# An antibody Fv against the CheB-type methylesterase domain

The target is the CheB-type methylesterase domain of the protein-glutamate methylesterase/protein-glutamine glutaminase from Caldanaerobacter subterraneus subsp. tengcongensis. All structures and outcomes described here are predictions from models, and none has been checked by experiment.

Target sequence: ISKKEIVVVIGVSTGGPKTLMEILPYLPSDFPAAVLVVQHMPPGFTQSFAQRLDQSCNLKVKEAEDKAFIEPGTVIIAKGGWHLVVERDSRSSKLITRLTQKPEETLYKPSINVTMKSVLENVDGRNIIGILLTGMGDDGADMMVEIRKRGGLTIAESQETAIVYGMPRAAVERGGAEIVAPAYKISDILLKKVNEY

Starting Fv: VH: EVQLVESGGGLVQPGGSLRLSCAASGFTFSSSSIHWVRQAPGKGLEWVAGITPRNGYTYYADSVKGRFTISADTSKNTAYLQMNSLRAEDTAVYYCARSNFTGYGAFSYWGQGTLVTVSS VL: DIQMTQSPSSLSASVGDRVTITCRASQFAPPKFLAWYQQKPGKAPKLLIYGASNLQSGVPSRFSGSGSGTDFTLTISSLQPEDFATYYCQQANGRIYTFGQGTKVEIK

This is the structural model for those sequences.
């Protein structure tokens, strides 16, 4: 029996490290989805951030590398200073990560919309779970709409827990959030959804 | 119905090797984690090793790290425990157990156990 | 690693008694990853409670679990003859699985 390619994409900015600690440590070691995390963060900080998360999580957590396979049950942290893009390996057709500077003219590298768009181009939309958490601005909100349109589950952090209720509010206002939930409930929502596949 | 059946236990001398098998049926092997738990005579439960077949990640208790290797063959729905450099304190009943993510790592199904005796 | 200490190590009780078994973690243990098992002589353990308080399917409602932080409790509200067994708690957080030492419940 083949397993579906389930991809969770999490976008987060201001307050993100604290918020991610309310979600990722509560995913059990046999969680069946690959988890991509785009935390707005400068170059030089994401390696130690991934290492700290790895120490607190049951899933293995690592900073993204160029041309690495995207393993189910692994958390991949986008590298500060680079966009994280999903592609398919030409030989195996398996999902891989790519690091790129393009598009160069984004407010953030990594950009949440860039990663989410690449996932939408390579993964059946019904198998995508998009999550947009605390942060200023609206990066990720448009691709949350597109994920929802393609049949994926979309979750926005609620105002109750968002340290900055900007990005999740933008997703809600644009109709890109099917579920609005406080951070501490999101891990259980994920577990319920991935069990349905 | 979910079943786990261990085999491969027996008598072995210190320093020897033994391979245990855990044959699984009634569930999708790739949706689960498989664990080995041992119980020395008259003693409590001790987790030994675990594998998540979906990604191949393995985990070991410090007491066996470097000596034991857990593996899985998804085409046969079977997990294995290769035990090398066996010591007297490895004498135990070895259980195979299954967990899944909806149970948060709890071991919902267990095999009957297989006895390993390490004695000269 | 989180170490789990059970108390008491054994107890004697009569049918109908309320029985309480305590499990203490050496540091904060998320309740989500806390489980309880029953084991009868010569048998494999059987899962009773997962997530500190969720009753496993097929387990009688006289069993309940509670707790958070470092202290967790298994309660049998009215002990039955089939409940005489050894009980173990387990912590599954941190990629390492740790059992308590066990509590033997004996008939008085």
């Amino acid at each position: 029996i083949s397993k579906k390619e389930i991809v969770v994409v999490i976008g987060v900015s201001t307050g993100g490290p604290k918020t991610l600690m309310e979600i990722l440590p509560y995913l059990p070691s046999d969680f069946p989805a690959a988890v991509l995390v785009v935390q707005h963060m400068p170059p030089g900080f994401t390696q130690s951030f991934a290492q700290r998360l790895d120490q607190s999580c049951n899933l293995k957590v690592k900073e993204a590398e160029d041309k690495a396979f995207i393993e189910p049950g692994t958390v991949i942290i986008a590298k500060g200073g680079w966009h994280l893009v999903v592609e398919r390996d030409s030989r195996s057709s398996k999902l891989i990560t790519r690091l790129t500077q393009k598009p160069e003219e984004t407010l953030y590298k990594p950009s949440i919309n860039v990663t989410m768009k690449s996932v939408l181009e390579n993964v059946d939309g019904r198998n995508i779970i998009g999550i947009l958490l605390t942060g200023m601005g609206d990066d990720g909100a448009d691709m949350m709409v597109e994920i929802r349109k393609r049949g994926g589950l979309t979750i926005a952090e609620s105002q109750e827990t968002a340290i900055v209720y900007g990005m999740p509010r933008a997703a809600v206002e644009r109709g890109g959030a099917e579920i609005v939930a406080p951070a501490y409930k999101i891990s259980d929502i994920l577990l319920k959804k991935v069990n349905e596949y | 119905e979910v079943q786990l059946v261990e085999s491969g236990g027996g008598l072995v001398q210190p320093g020897g090797s033994l391979r245990l098998s855990c044959a699984a049926s009634g569930f999708t092997f790739s949706s689960s984690s498989i664990h080995w738990v041992r119980q020395a005579p008259g003693k409590g439960l001790e987790w030994v090793a675990g594998i998540t077949p979906r990604n191949g990640y393995t985990y070991y208790a410090d007491s066996v790290k470097g000596r034991f290797t857990i593996s899985a063959d998804t085409s046969k729905n079977t997990a294995y425990l290769q035990m090398n450099s066996l010591r007297a304190e490895d004498t135990a009943v070895y259980y195979c157990a299954r967990s899944n993510f909806t149970g948060y790592g709890a071991f919902s199904y267990w095999g009957q156990g297989t006895l390993v005796t390490v004695s000269s | 690693d989180i170490q789990m200490t059970q108390s008491p190590s054994s107890l004697s009780a009569s049918v109908g008694d309320r029985v309480t078994i305590t499990c203490r973690a050496s540091q904060f243990a998320p309740p989500k990853f806390l489980a309880w098992y029953q084991q009868k002589p010569g048998k494999a353990p059987k899962l009773l409670i997962y997530g500190a308080s969720n009753l496993q399917s097929g387990v009688p409602s006289r069993f309940s679990g509670s707790g958070s932080g470092t202290d967790f409790t298994l309660t049998i509200s009215s002990l039955q003859p089939e409940d005489f067994a050894t009980y173990y708690c387990q912590q599954a957080n941190g990629r390492i699985y740790t059992f308590g030492q066990g509590t033997k419940v004996e008939i008085k």

Residues are numbered sequentially along each chain, not by an antibody scheme. Binder residues are marked VH or VL, and unmarked residues belong to the target.

The starting Fv sits across several target loops and their neighboring helices. From CDR-H3, VH Phe101 rests on Pro28, Asp30, Pro32, Val194 and Asn195, while CDR-H2 covers Asp30, Lys60, Pro72 and Thr74. CDR-L1 lies against Tyr26, with VL Lys32 reaching to Ser187 and Asp188. From CDR-L3, VL Arg95 pairs with Asp54 and hydrogen-bonds to the nearby backbone.

Each candidate is made from the best design so far, called the parent, and compared with it.

## 1. VL K32V

With VL K32V, predicted binding is much weaker. In the parent, this CDR-L1 lysine lies against Tyr26, hydrogen-bonds to Ser187 and forms a salt bridge with Asp188. Valine is short and uncharged, so it probably cannot replace those polar links. The candidate has no reliable pose in which to check this, and the lysine stays.

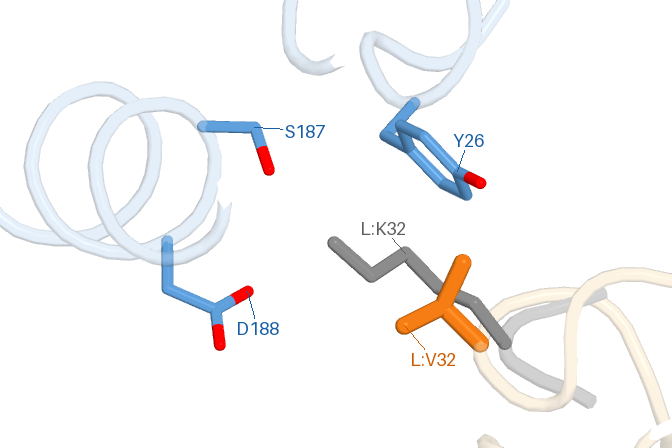
VL K32V is shown with target Tyr26, Ser187 and Asp188, with the old side chain gray, the new one orange and target residues blue. Each close-up shows one of several predicted models, with close polar atoms joined by dashes; the discussion ignores those that don't recur across predictions.

## 2. VH F101P + VL R95K

The calculation strongly disfavors VH F101P + VL R95K. Proline removes the aromatic ring from CDR-H3 and constrains the loop's backbone. Lysine keeps the CDR-L3 charge that pairs with Asp54, though it has fewer hydrogen-bond donors than arginine. The model finds no dependable placement for this Fv, and the effects of the two changes cannot be separated. Neither is kept.

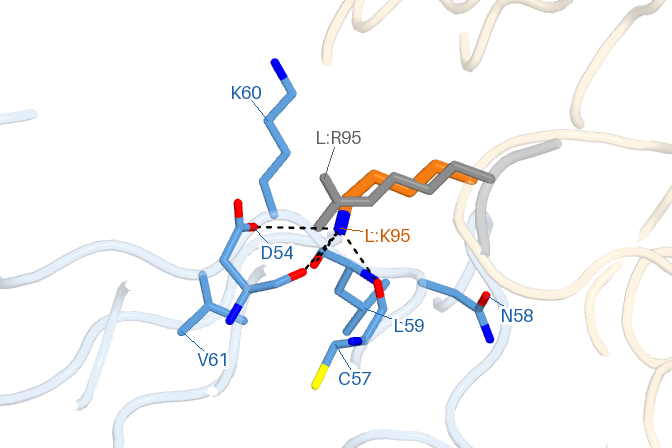
VL R95K appears with target Asp54 and the stretch from Cys57 to Val61.

## 3. VL G94K

VL G94K makes the modelled interaction stronger. The CDR-L3 glycine offers only a backbone hydrogen bond to Asn58. Lysine preserves it and lays a side chain against Ser56, suggesting that it fills unused space at the edge of the site.

Elsewhere, VL Lys32 gains a hydrogen bond to the Tyr26 backbone and contact with Leu191, and the backbone of VL Arg95 bonds to Asn58. VL Tyr97 loses its bond to Ser29. This candidate becomes the parent.

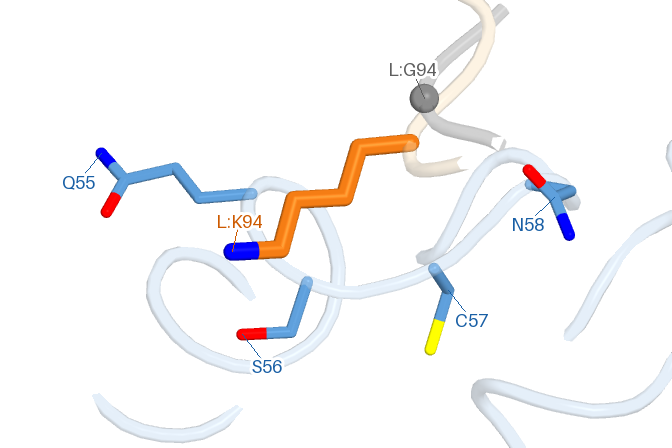
VL G94K is drawn beside target Gln55, Ser56, Cys57 and Asn58.

## 4. VH S33N + Y57L + Y59R + N100L

The candidate carrying VH S33N + Y57L + Y59R + N100L ranks far lower. In CDR-H2, VH Leu57 still meets Lys60 but cannot make the tyrosine's hydrogen bond to Thr74, and VH Arg59 only grazes Ser29. VH Asn33 trades contact with Asp30 for a hydrogen bond to Ser29, while VH Leu100 keeps the backbone bond to Asp30.

Unchanged VH residues also lose contact with Asp30, Pro32 and Asn195. This points to a general loosening of VH, with no single change clearly responsible. The parent stands.

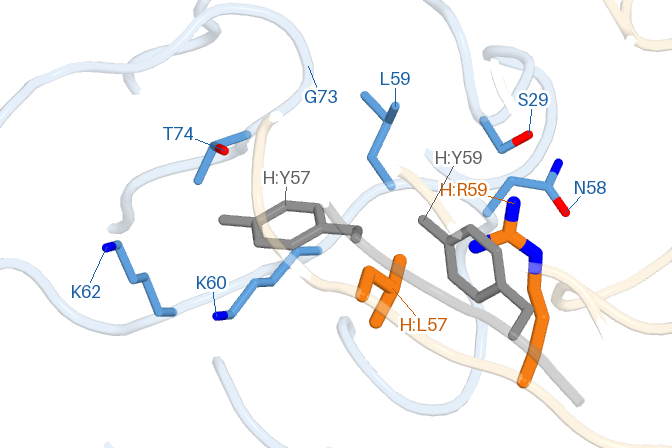
VH Y57L + Y59R is shown with target residues including Ser29, Asn58, Lys60 and Thr74.

## 5. VH Y57R + VL F33T

Predicted binding is far weaker for VH Y57R + VL F33T. VH Arg57 retains the contacts with Lys60 and Thr74, adding a salt bridge to Glu71 and a hydrogen bond to the Gly73 backbone. In CDR-L1, however, the ring that covers Tyr26 and Pro28 gives way to a threonine that merely brushes Asn58. Neighboring VL Lys32 loses its hold on Leu191 and the Tyr26 backbone.

New polar bonds may be poor compensation for lost aromatic packing, although the pairing leaves that uncertain. Both changes are dropped.

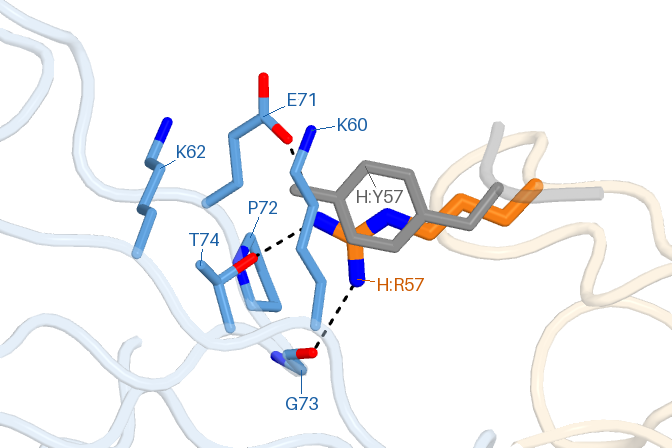
VH Y57R appears with target residues including Lys60, Glu71, Gly73 and Thr74.

## 6. VH F101Y

The modelled interaction gets weaker with VH F101Y. Tyrosine keeps the backbone bond to Asp30 and most of the ring's contacts, but loses the one with Leu191 that phenylalanine makes in this parent. The added hydroxyl may sit poorly on a patch formed largely by proline, leucine and valine. Phenylalanine is retained.

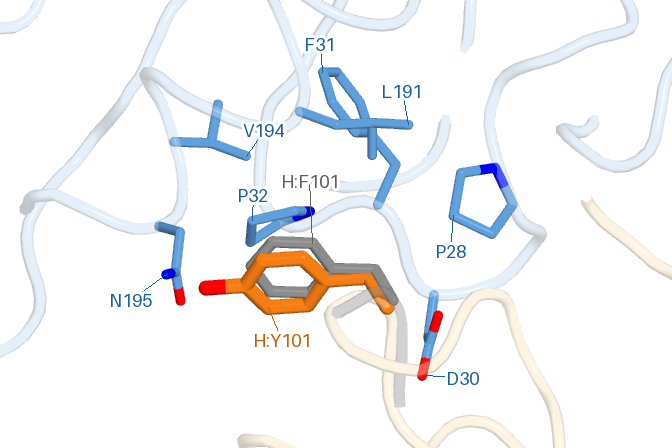
VH F101Y is drawn with target Pro28, Asp30, Phe31, Pro32, Leu191, Val194 and Asn195.

## 7. VH Y57H + VL R95K

VH Y57H + VL R95K is favored by the calculation. VH His57 stays against Lys60 but gives up the hydrogen bond to Thr74. VL Lys95 preserves the salt bridge with Asp54 and the backbone bonds to Asp54 and Leu59, and it bonds to the Cys57 backbone in place of Asn58's. It also avoids the arginine's close approach to the like charge of Lys60.

Reduced repulsion could contribute, but neither change is isolated. Since VL Lys95 is accommodated here, the proline becomes the likelier cause of the result in candidate 2. Both changes enter the parent.

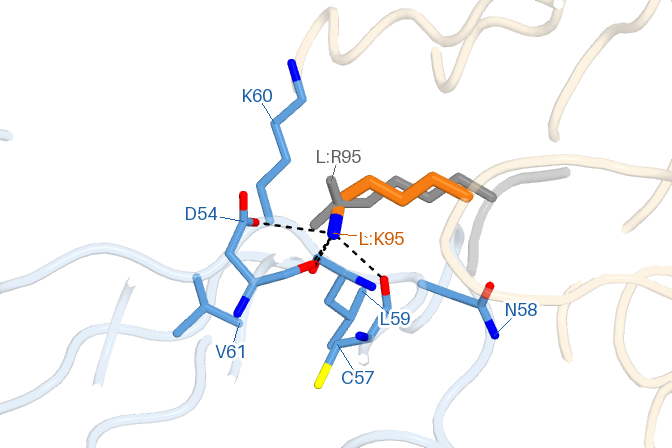
VL R95K is shown against target Asp54, Cys57, Asn58, Leu59, Lys60 and Val61.

## 8. VH T58L + Y59Q + VL K32A + F33Y

Combining VH T58L + Y59Q + VL K32A + F33Y gives a candidate that ranks much lower. VL Ala32 has none of the lysine's links to Tyr26, Ser187, Asp188 and Leu191. VL Tyr33 takes over the Tyr26 backbone bond and Leu191 contact, but cannot supply a charge for Asp188.

In CDR-H2, VH Leu58 has no lasting contact, VH Gln59 loses the ring's packing on Ser29 and Lys60, and VH Asn55 releases Pro72. The missing lysine is a plausible contributor, given candidate 1, but the losses span both chains. Nothing is carried forward.

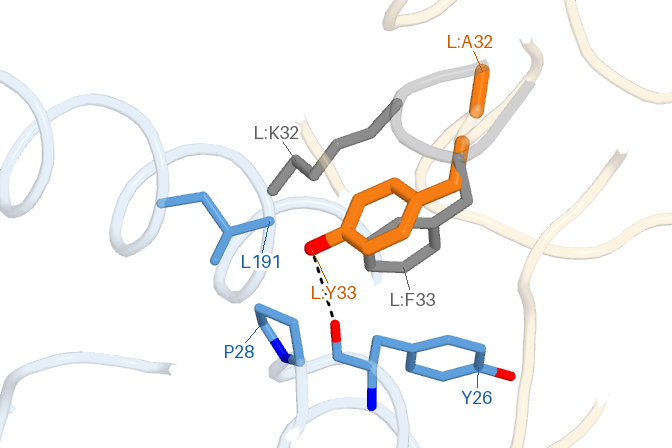
VL K32A + F33Y is shown with target Tyr26, Pro28 and Leu191, with the parent laid onto the new pose.

## 9. VL K94G

The reversion VL K94G greatly weakens the modelled interaction. Glycine keeps the backbone bond to Asn58, but the lysine's packing on Gln55 and Ser56 disappears. Together with candidate 3, this suggests that the side chain earns its place through surface contact, since it forms no salt bridge. Glycine may also leave CDR-L3 more flexible. The lysine remains.

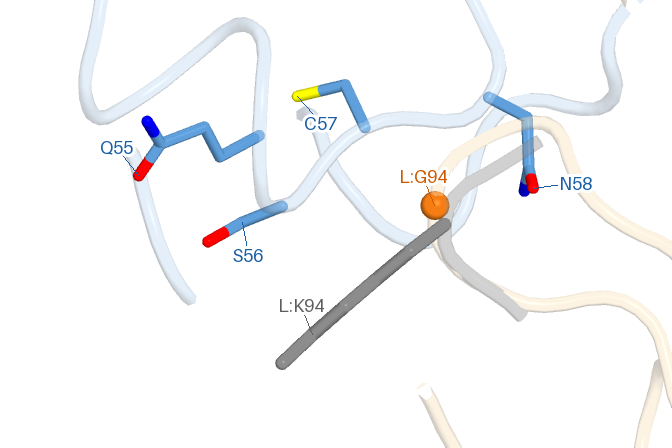
VL K94G appears beside target Gln55, Ser56, Cys57 and Asn58.

## 10. VH Y59F

VH Y59F leaves predicted binding essentially unchanged. Either ring rests on Ser29 and Lys60, so the hydroxyl appears to contribute little at this CDR-H2 position. The parent keeps its tyrosine.

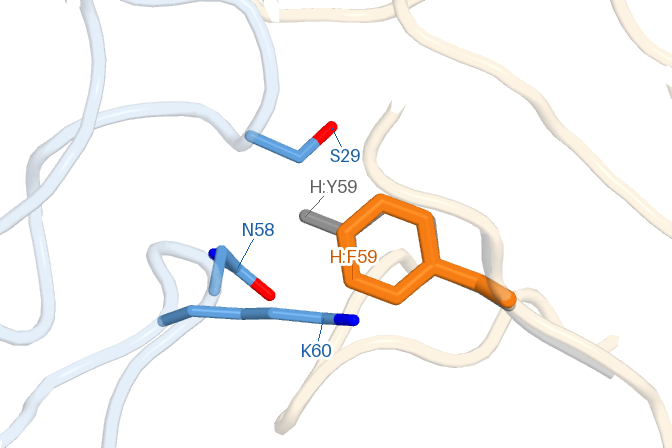
VH Y59F is drawn with target Ser29, Asn58 and Lys60.

## 11. VH T52H + S99W

The pair VH T52H + S99W is heavily disfavored by the calculation. VH His52 meets Asp30 as the threonine does, and VH Trp99 remains marginal to the interface despite its size. Around them, VH Ser33 loses Asp30, and VH Arg54 loses both Pro32 and its bond to the Asp30 backbone.

VL Tyr97 regains its bond to Ser29, but the added bulk seems to disturb the close fit around Asp30. Both changes are set aside.

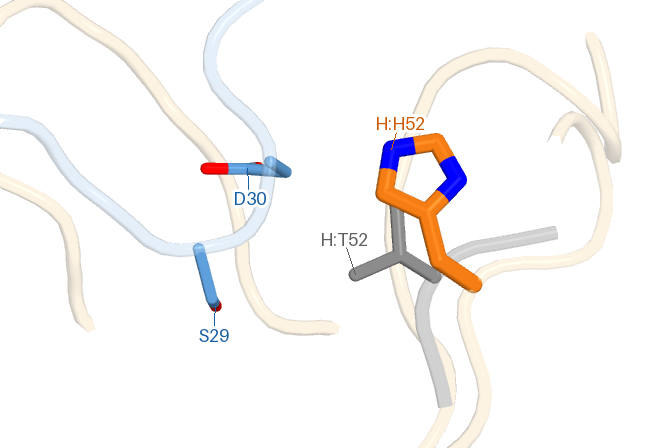
VH T52H is shown next to target Ser29 and Asp30.

## 12. VH N100T + F101W + VL P30I + K32R

Predicted binding is stronger with VH N100T + F101W + VL P30I + K32R. VH Trp101 keeps the phenylalanine's contacts and spreads onto Pro28, Phe31 and Leu191, as might be expected of a broad ring on a largely nonpolar patch. VH Thr100, like the asparagine before it, hardly reaches Asp30.

VL Ile30 extends the Tyr26 contact to Pro25. VL Arg32 no longer packs against Tyr26, but retains the bonds to its backbone, Ser187 and Asp188. VL Phe33 adds Leu27, while VH Thr102 and VH Tyr104 lose contact with Asn195 and Leu191, respectively.

Wider nonpolar coverage with the charge pair intact is a reasonable explanation, though the credit belongs to the set. All four changes pass into the parent.

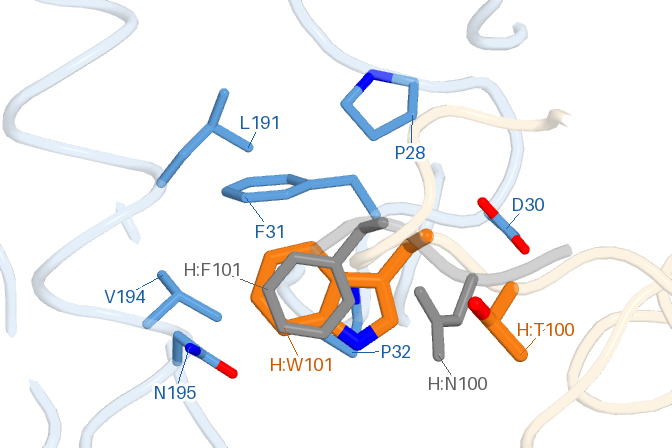
VH N100T + F101W appears with target residues including Pro28, Asp30, Phe31, Pro32, Leu191 and Val194.

## 13. VH R54N + H57N + VL R32Y + K95R

With VH R54N + H57N + VL R32Y + K95R, the modelled interaction becomes far weaker. VH Asn54 is shorter than the arginine and gives up its Asp30 backbone bond and firm packing on Pro32 and Pro72. VH Asn57 keeps Lys60 but loses Thr74.

VL Tyr32 replaces the Asp188 salt bridge with a neutral hydrogen bond and loses Ser187 and Leu191. VL Arg95 reproduces the lysine's contacts, so the visible losses lie at the other positions. The parent is unchanged.

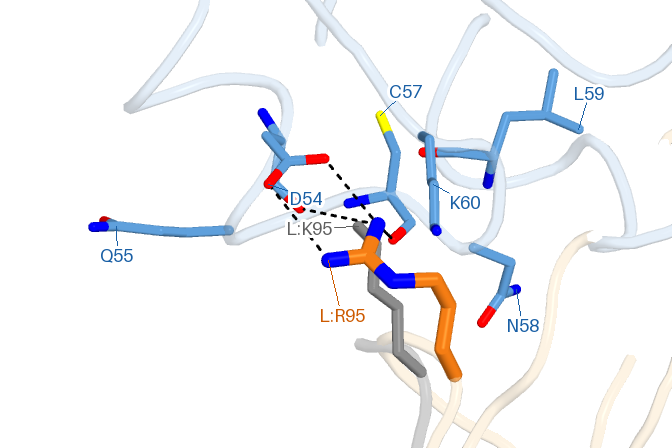
VL K95R is drawn with target Asp54, Gln55 and the stretch from Cys57 to Lys60.

## 14. VH S33D + Y59F + VL I30R + K94G

VH S33D + Y59F + VL I30R + K94G ranks far below the parent. No trustworthy pose emerges, so any explanation rests on the parent's contacts. VH Ser33 hydrogen-bonds to Asp30, which an aspartate would probably repel, and VL Arg30 would bring a charge to the packing site on Pro25 and Tyr26.

Tested alone in an earlier parent, VL K94G is costly and VH Y59F is neutral. None of these changes is adopted.

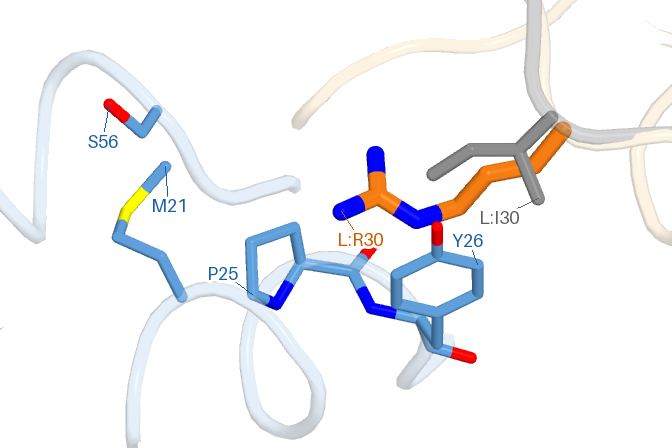
VL I30R is shown with target Met21, Pro25, Tyr26 and Ser56, with the candidate laid onto the parent's pose.

## The final design and what the target wants

The best design is candidate 12, which ranks far above the start and has a confidently predicted interface. It carries VH Y57H + N100T + F101W and VL P30I + K32R + G94K + R95K.

Final Fv: VH: EVQLVESGGGLVQPGGSLRLSCAASGFTFSSSSIHWVRQAPGKGLEWVAGITPRNGHTYYADSVKGRFTISADTSKNTAYLQMNSLRAEDTAVYYCARSTWTGYGAFSYWGQGTLVTVSS VL: DIQMTQSPSSLSASVGDRVTITCRASQFAIPRFLAWYQQKPGKAPKLLIYGASNLQSGVPSRFSGSGSGTDFTLTISSLQPEDFATYYCQQANKKIYTFGQGTKVEIK

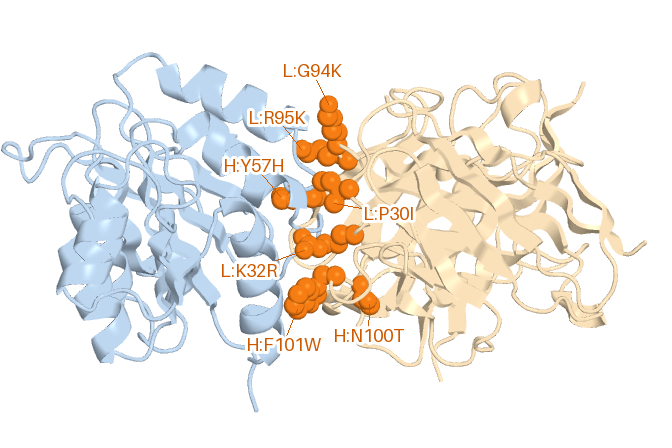
The whole final complex is shown with the target pale blue, the binder pale orange and the side chains that differ from the start as orange spheres.

The predictions favor a large, mostly nonpolar aromatic at VH 101, covering Pro28, Phe31, Pro32, Leu191 and Val194. Beside it, VL Ile30 and VL Phe33 cover the stretch from Pro25 to Pro28. Long, positively charged side chains suit VL 32, facing Ser187 and Asp188, and VL 95, facing Asp54 and the nearby backbone. The clearest evidence from single changes supports lysine over glycine at VL 94, against Gln55 and Ser56.

Around Asp30, the favored designs keep small residues at VH 33, 52 and 99 and the long arginine at VH 54. Rings at VH 57 and 59 rest on Lys60, and the hydroxyl at VH 59 appears dispensable.

The calculation argues directly against valine at VL 32, glycine at VL 94 and tyrosine at VH 101. Evidence from combined changes also cautions against proline at VH 101, loss of the VL 33 ring, and extra bulk or negative charge beside Asp30.